Student: The target is Haloalkane dehalogenase, from Actinomycetota, and the binder is a 92-residue minibinder.
Target sequence (possibly one domain of the protein): MPRATLTAGTIDYEDTGGDGPVLVLLHGVNMDASLWHGVVEILAPRYRCISPTLPLGSHRRPMDRPELVTHRGVAAMVGELLEELDLHDVTLVLNDWGGAQFLLAGDDSTRIGSAVLVACEAFDNFPPGQPGKAIAISARVPALLWLAMQLQRFTWFRRAPGGWGWMSKRPVAKPLMDRWFEPSRSDPLVRRDLRTFALSTPAPGELRELTEGLRRFDRPALVVWATEDRMMPREHGPALAGLFPQGRLIEVADSYTLVPQDQPSRLAAILDDFVAEAAPPERGVRAPDDRR
Starting binder sequence: DDDDDDLDDEEEKKFKKLYILQVEFIFAYLKYDDFKNDNSDDDDDDDDDDDDDDEYYELYEEVLDRFEEVAERVEDFRRDLDDDDDDDDDDD

Co-folded model of the target and the binder:
Amino acid sequence: MPRATLTAGTIDYEDTGGDGPVLVLLHGVNMDASLWHGVVEILAPRYRCISPTLPLGSHRRPMDRPELVTHRGVAAMVGELLEELDLHDVTLVLNDWGGAQFLLAGDDSTRIGSAVLVACEAFDNFPPGQPGKAIAISARVPALLWLAMQLQRFTWFRRAPGGWGWMSKRPVAKPLMDRWFEPSRSDPLVRRDLRTFALSTPAPGELRELTEGLRRFDRPALVVWATEDRMMPREHGPALAGLFPQGRLIEVADSYTLVPQDQPSRLAAILDDFVAEAAPPERGVRAPDDRR
Amino acid sequence: DDDDDDLDDEEEKKFKKLYILQVEFIFAYLKYDDFKNDNSDDDDDDDDDDDDDDEYYELYEEVLDRFEEVAERVEDFRRDLDDDDDDDDDDD
């Protein structure tokens, strides 16, 4: 598995290779790159899919500088990855974790050609809903975060309403859940990184600035919102799409927050259509300069 | 049948008791936090009448009580896990 050594530490990433358009696919809290495997399986023949495992609790390489594991710090790690791989004109796709919006709103968004925001934190919904708040509250006390990670061993907890049961409409396969939670269950340094992240909720003023900053991302943006989501308010979809000058909204039924798990074929088709529409108009074999 | 069944039934019962305490702490915290935010969001300007002060302190005290109970019991449980690793034949 390829690795990138970044300012905060070394991360693993998956890269399907090839010369197709680049999708960078970002997971959320207590997940890894495998969130996207169902989508990537469909898109990899035509797209180069890059899926980092970020230090959000399922990573296997504890960070060297855990103090940088914050919403802004992890967003900066994504920016460093784009630079390390010398990527340009990427479609940045996020789900659950909304902190990647800091890249979209920031000065360093030039490598990002378009964005897809799938059922994620937005506005003041950081951390998202009751499940997000439960983790953030538990993270205030290391023993309680430890307990929350141990409880993921039990099916009754994994499916509890108000908790992980609200992340996906269909149960996530047990081997995948075990993969996602084993690092935080067993490695105190991974839990340390998760704790640092969970305690890094941006202040309300910072979230207002982030939200206003999205208005300056004047490239194609698609918001994909799950109509049955139990964590992300449905009204946030249209509101978020309205912030982007080129924002569009697609609503997906029969899914909770983890659309890549609940509706992988539908999401893959949405991404394929969006990238085709976002591409510069063709004027021949190539489009060498498409600045606007 | 499920991989949950690979765990010791007695250990699982202890985890379930701790889960209940953690949930009670989380809800106490949320109630306190909601009250605090409602009173601190500026348009209220309550002058702090006696009923608001009493409710604030009651919610805060409940958070502290719940925190102390759950934190103590989790630490005791973690300690017991370390001690019990070396012997299966404990009496009760």

Tutor: Every structure and every binding outcome we discuss is computed by a model; none is a laboratory measurement.

Student: The first round makes D3W/E11D/F77H. What do the old residues do?

Tutor: The binder's Asp3, in the loop before helix 1, packs on the target's Lys174 and forms a salt bridge with it. Glu11, early in helix 1, only grazes the target's Arg153, while Phe77 in helix 2 packs on the target's Trp146. With all three changed, the variant is a poorer predicted binder, so the starting design remains the parent sequence. Trp3 now lies against the target's Gln152, Arg153, Arg158, Asp178 and Arg185, and the binder's Asp4 gains a salt bridge with Arg153. Asp11 and His77 have no steady contact. One likely factor is the lost aromatic packing on Trp146, though the three substitutions can't be separated.

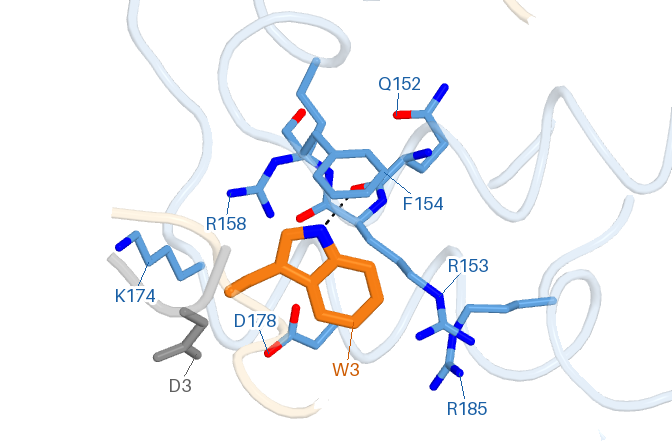
D3W in close-up, with the old side chain in gray, the new one in orange and target residues including Arg153, Lys174 and Arg185 in blue. The close-ups each come from a single predicted structure, whose polar contacts are dashed; some don't hold up in repeat predictions, and the text doesn't count them.

Student: Next come I26V/V74H/R78A, on that same parent sequence. Where do these sit?

Tutor: Ile26 is in helix 1 and packs on the target's Ala134 and Ile137. Val74 and Arg78 are in helix 2: Val74 packs on the target's Ala143, Trp146 and Leu147, and Arg78 lies along Trp146 with the like-charged Arg191 nearby. The triple variant is a far poorer predicted binder and is set aside. The model no longer places it reliably, so there are no new contacts to read. Putting a polar histidine among mostly nonpolar target residues may contribute, but the round doesn't isolate it.

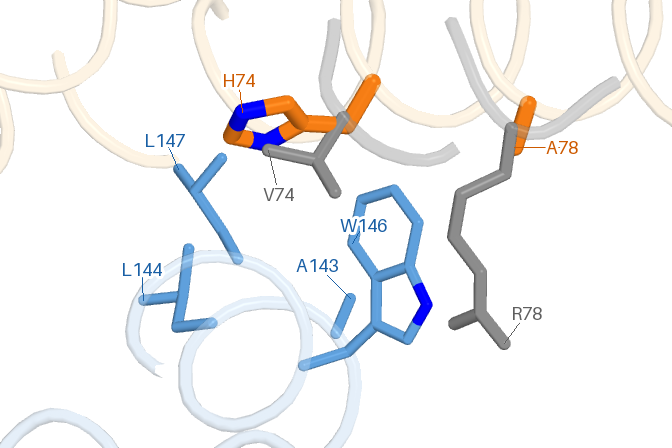
V74H and R78A, laid onto the earlier design's pose, near the target's Ala143, Leu144, Trp146 and Leu147.

Student: What about a single substitution, F27M?

Tutor: Phe27 is in helix 1 and makes only slight contact with the target's Gln130. The change leaves predicted binding about the same, and the parent sequence stays. Met27 has no steady contact with the target. Since Phe27 has so little contact to lose, a flat result seems reasonable.

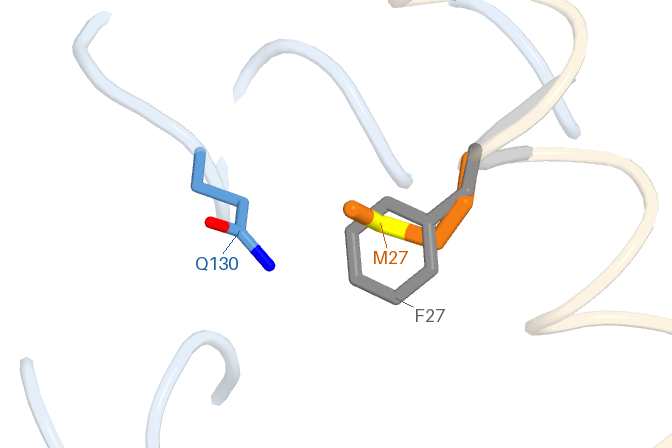
F27M beside the target's Gln130.

Student: And F25Y, two positions back along the helix?

Tutor: Phe25 packs on the target's Ile137 and Leu144. With tyrosine there, the design is a better predicted binder, and it becomes the new parent sequence. Tyr25 packs on the same two residues, so the listed contacts don't explain the gain. What the substitution adds is a polar hydroxyl on a ring of similar size; that this helps is only an inference.

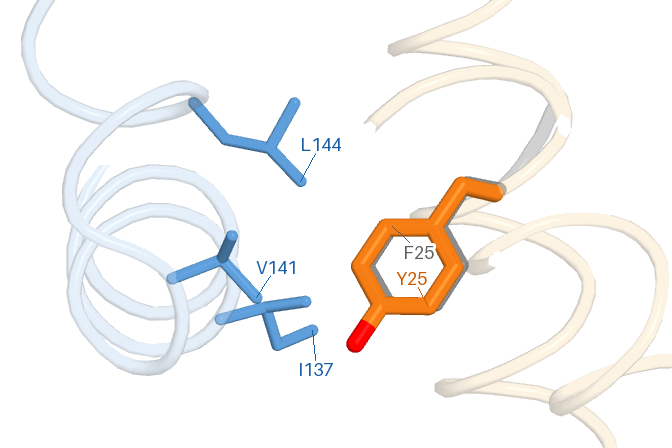
F25Y near the target's Ile137, Val141 and Leu144.

Student: On this new parent sequence, D82Y is tried. Does Asp82 touch anything?

Tutor: No. It is in helix 2 and has no steady contact with the target. The outcome is about level with the parent sequence, and the substitution isn't carried forward. Yet Tyr82 does find a partner: it packs on the target's Trp146 and hydrogen-bonds to it. Why these extra contacts bring no predicted gain isn't clear from the model.

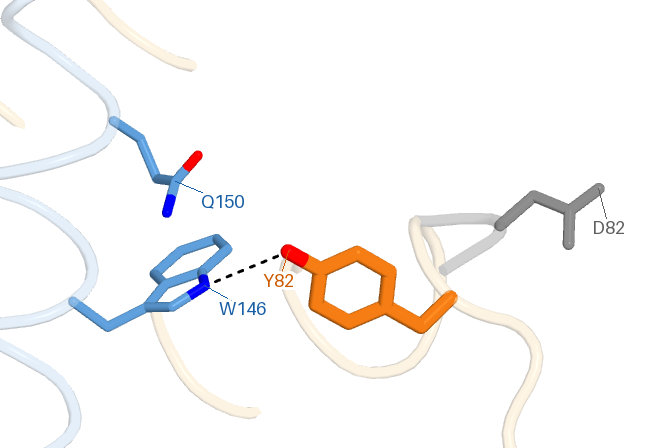
D82Y near the target's Trp146 and Gln150.

Student: Then D4E lengthens an acidic side chain in the loop. What does Asp4 do beforehand?

Tutor: In the current parent sequence it has no steady contact with the target. Predicted binding hardly moves, so Asp4 is kept. Glu4 reaches the backbone of the target's Thr155 with a hydrogen bond. The negative charge is the same in both versions, which may be why so little changes.

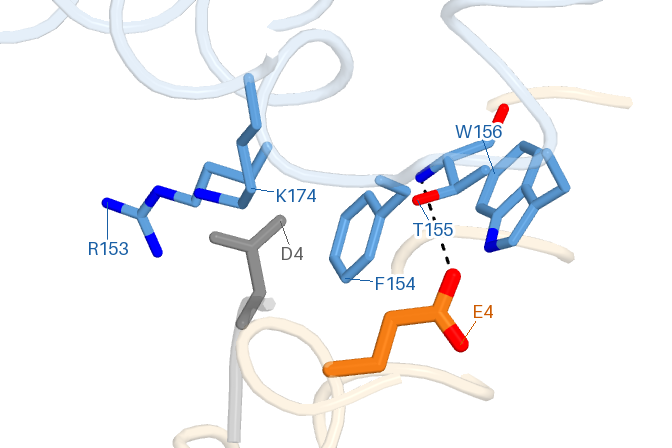
D4E near the target's Arg153, Phe154, Thr155, Trp156 and Lys174.

Student: The next round combines F15D/V70T/E75T. Which contacts are at stake?

Tutor: Phe15, in helix 1, packs on the target's Leu147, Gln150, Leu151 and Phe154. In helix 2, Val70 packs on the target's Leu144 and Glu75 on Ala143. Together the substitutions make a far poorer predicted binder, and the parent sequence is unchanged. The model finds no dependable placement for the variant. A charged aspartate is a poor match for the largely nonpolar surface that Phe15 covers, which is a plausible cause, but all three changes arrive together.

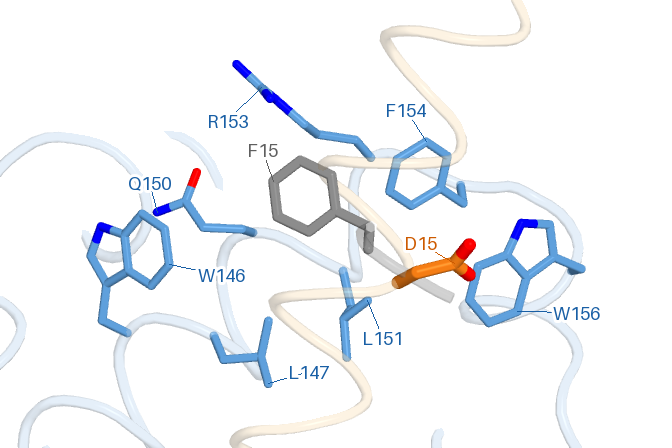
F15D, laid onto the earlier design's pose, among target residues including Leu147, Leu151 and Phe154.

Student: L18E is tested alone. What is Leu18 facing?

Tutor: It sits in helix 1 and packs on the target's Leu147. The variant is a far poorer predicted binder, and Leu18 stays. Its pose is too uncertain to yield contacts. Here the effect belongs to one substitution, and the probable reason is simple: glutamate puts a negative charge where one leucine met another.

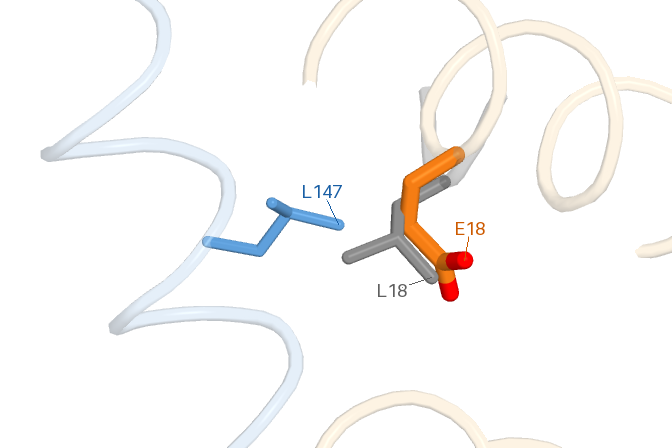
L18E beside the target's Leu147.

Student: Now E12P/V74T/E75Q. What do those three do in the parent sequence?

Tutor: Glu12, in helix 1, packs on the target's Phe154 and hydrogen-bonds to Trp156. Val74 covers the target's Ala143, Trp146 and Leu147, and Glu75 packs on Ala143. Again the combination is a far poorer predicted binder, so none of it is retained. Pro12 just brushes Trp156, Gln75 just brushes Ala143, and Thr74 keeps all of Val74's contacts. Proline fits badly inside a helix, so it is a natural suspect, though not an isolated one.

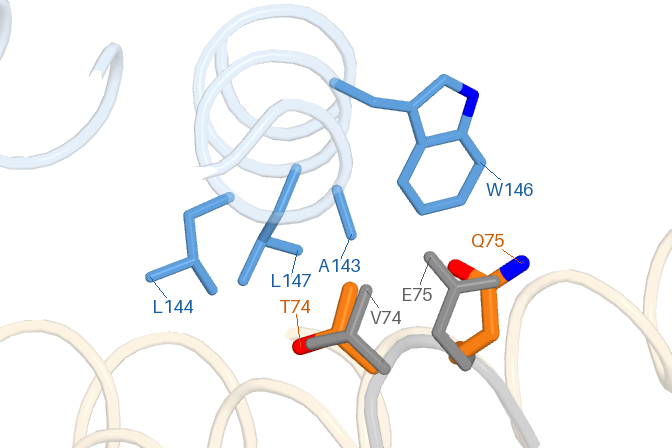
V74T and E75Q near the target's Ala143, Leu144, Trp146 and Leu147.

Student: K16Y/L18W/Y29Q changes three helix 1 positions at once. What do they contact?

Tutor: Lys16 packs on the target's Trp156, and Leu18 on Leu147. Tyr29 packs on the target's Ile137 and Arg140, and also hydrogen-bonds to Arg140. This variant too is a far poorer predicted binder, leaving the parent sequence in place. No trustworthy pose shows where the new side chains go. Tryptophan is much bulkier than leucine and may not fit at position 18, but the other two changes could matter just as much.

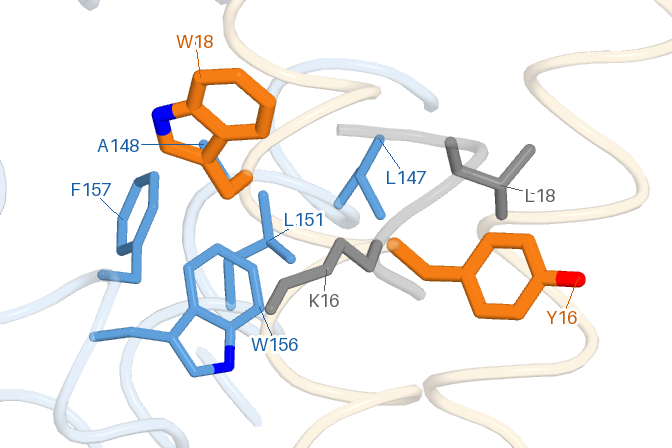
L18W and K16Y, laid onto the earlier design's pose, near the target's Leu147, Ala148, Leu151, Trp156 and Phe157.

Student: D1N/D3E/E12L returns to position 12. Do the two loop residues matter here?

Tutor: In this parent sequence neither Asp1 nor Asp3 has a steady contact with the target. Glu12 still packs on Phe154 and hydrogen-bonds to Trp156. The result is a far poorer predicted binder, and the parent sequence holds. Asn1 and Glu3 remain without steady contacts; Leu12 keeps the packing on Phe154 but not the hydrogen bond. That one loss looks small beside so large a drop, so the contacts don't fully explain it.

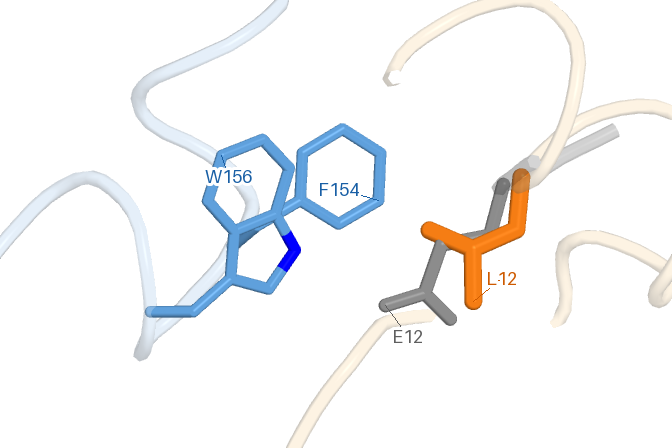
E12L near the target's Phe154 and Trp156.

Student: What happens with D1S/L7V/F67A?

Tutor: Asp1 has no steady contact. Leu7, in the loop, packs on the target's Phe154, and Phe67, in helix 2, packs on Val141. Together the substitutions give a better predicted binder, which becomes the parent sequence. Ser1 is still free of the target, Val7 still packs on Phe154, and Ala67 has only a trace of contact with Val141. Elsewhere, the binder's Phe15 now packs on Trp146, Gln22 packs on Leu144, and Tyr25 hydrogen-bonds to the backbone of Ile137, while Leu30 loses Lys133. The smaller side chains may let the helices settle closer, but no single substitution can be credited.

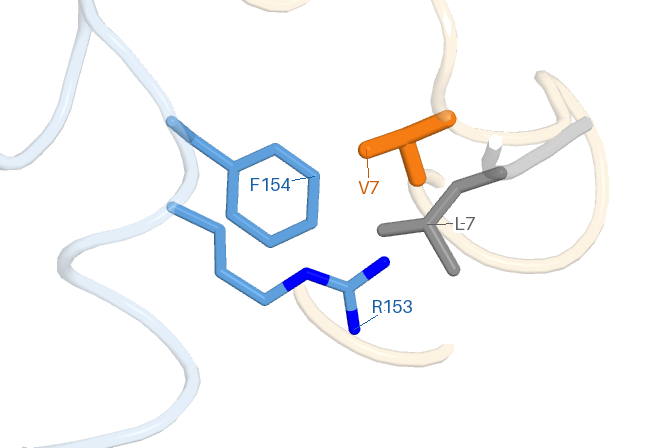
L7V near the target's Arg153 and Phe154.

Student: From this updated parent sequence, Y19A removes a large ring. What does Tyr19 pack on?

Tutor: The target's Leu151, Trp156 and Phe157, from helix 1. Even so, predicted binding is about the same, and Tyr19 is kept. Ala19 is still listed against all three residues, although the binder's Gln22 loses its packing on Leu144. The ring seems to be less essential than its surroundings suggest.

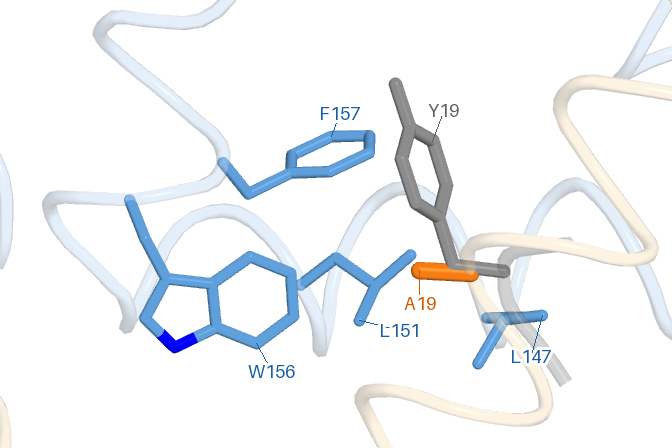
Y19A near the target's Leu147, Leu151, Trp156 and Phe157.

Student: F15Q/K16H/F77A revisits three positions. What do they hold now?

Tutor: Phe15 packs on the target's Trp146, Leu147, Gln150, Leu151 and Phe154; Lys16 packs on Trp156; Phe77 packs on Trp146. The variant is a far poorer predicted binder and isn't adopted. Gln15 keeps only Phe154, His16 keeps Trp156, and Ala77 has no steady contact. The binder's Tyr29 also loses its hydrogen bond to Arg140, and Leu81 its packing on Trp146. Losing two aromatic side chains from a greasy surface probably hurts, in shares we can't assign.

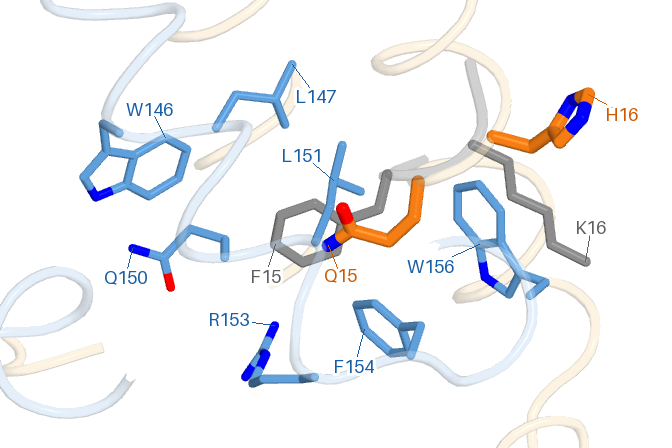
F15Q and K16H near target residues including Trp146, Leu151, Phe154 and Trp156.

Student: Y25W swaps one aromatic for another. What would it be replacing?

Tutor: A tyrosine that packs on the target's Ile137, Val141 and Leu144 and hydrogen-bonds to the backbone of Ile137. Tryptophan makes a far poorer predicted binder, so Tyr25 remains. Trp25 packs on the same three residues without the hydrogen bond, and the neighboring Ile26 loses the target's Ala134. The missing bond can't be the whole story, since Phe25 lacked it too; tryptophan's extra bulk is the likelier problem.

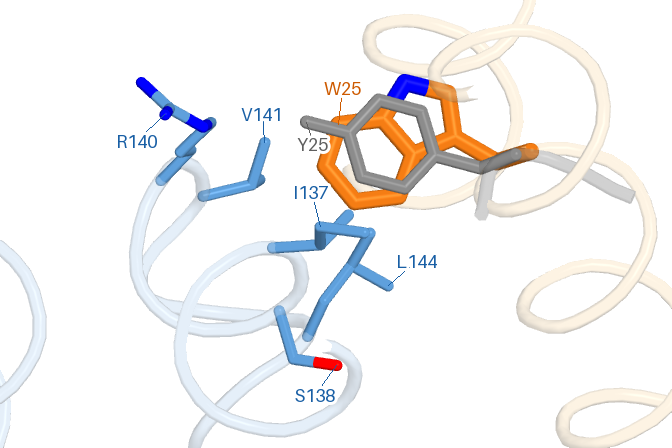
Y25W near the target's Ile137, Ser138, Arg140, Val141 and Leu144.

Student: E12V tests position 12 by itself. Are Glu12's contacts unchanged?

Tutor: Yes, packing on Phe154 and a hydrogen bond to Trp156. This time predicted binding stays about the same, and Glu12 is retained. Val12 has only light contact with those two target residues, and the binder's Phe15 no longer packs on Trp146. So losing Glu12's hydrogen bond isn't enough, by itself, to explain the large drops seen with E12P and E12L in their combinations.

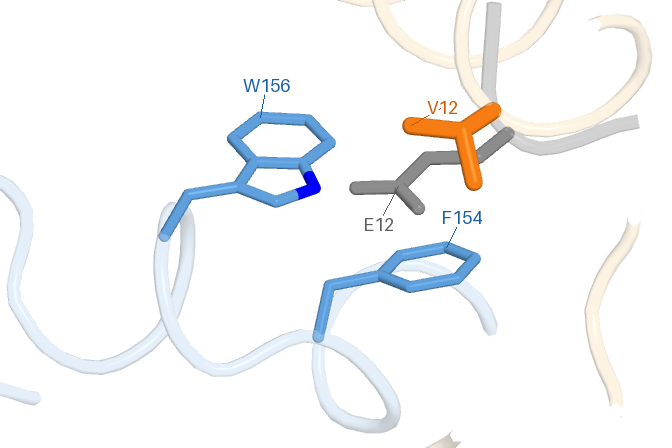
E12V near the target's Phe154 and Trp156.

Student: Which sequence ends up as the overall best?

Tutor: The one carrying F25Y and D1S/L7V/F67A. It is a better predicted binder than the starting design.
Final binder sequence: SDDDDDVDDEEEKKFKKLYILQVEYIFAYLKYDDFKNDNSDDDDDDDDDDDDDDEYYELYEEVLDRAEEVAERVEDFRRDLDDDDDDDDDDD

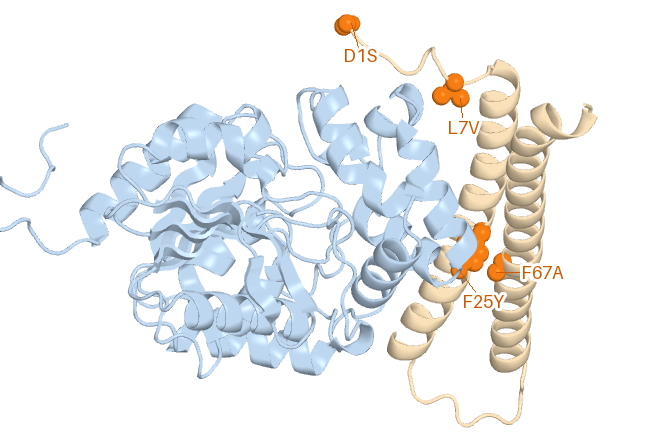
The whole final complex, with the target in pale blue, the binder in pale orange and the side chains that differ from the start as orange spheres.

Student: What, then, does this target want from a binder?

Tutor: The predictions favor a mostly nonpolar helix 1 face. Position 18 wants leucine: glutamate alone is far poorer, and tryptophan fails in a combination. Position 25 wants tyrosine, ahead of phenylalanine and far ahead of tryptophan. Phe15 looks worth keeping, since both polar replacements come with large drops, though always alongside other changes.

In helix 2, Phe77, Val70 and Val74 supply nonpolar packing on the target's Trp146, Leu144 and their neighbors. Replacing them accompanies poorer predictions, but never in isolation. Position 67 can apparently be small, as alanine belongs to a better combination.

Polar groups help where they have partners. Gln22 hydrogen-bonds to the target's Ser138 and the backbone of Leu144, and Tyr29 to Arg140; Gln22 is never varied, and Tyr29 only in a group. Acidic loop residues suit the positive charge of the target's Lys174 and Arg153, though how much each one matters is unsettled.

Some positions are forgiving: Ala19 and Val12 each do about as well as the original residue. What to avoid is charge at position 18, excess bulk at position 25 and, more tentatively, polar side chains at position 15 or proline within helix 1. And an added contact, as with D82Y, is no promise of better predicted binding.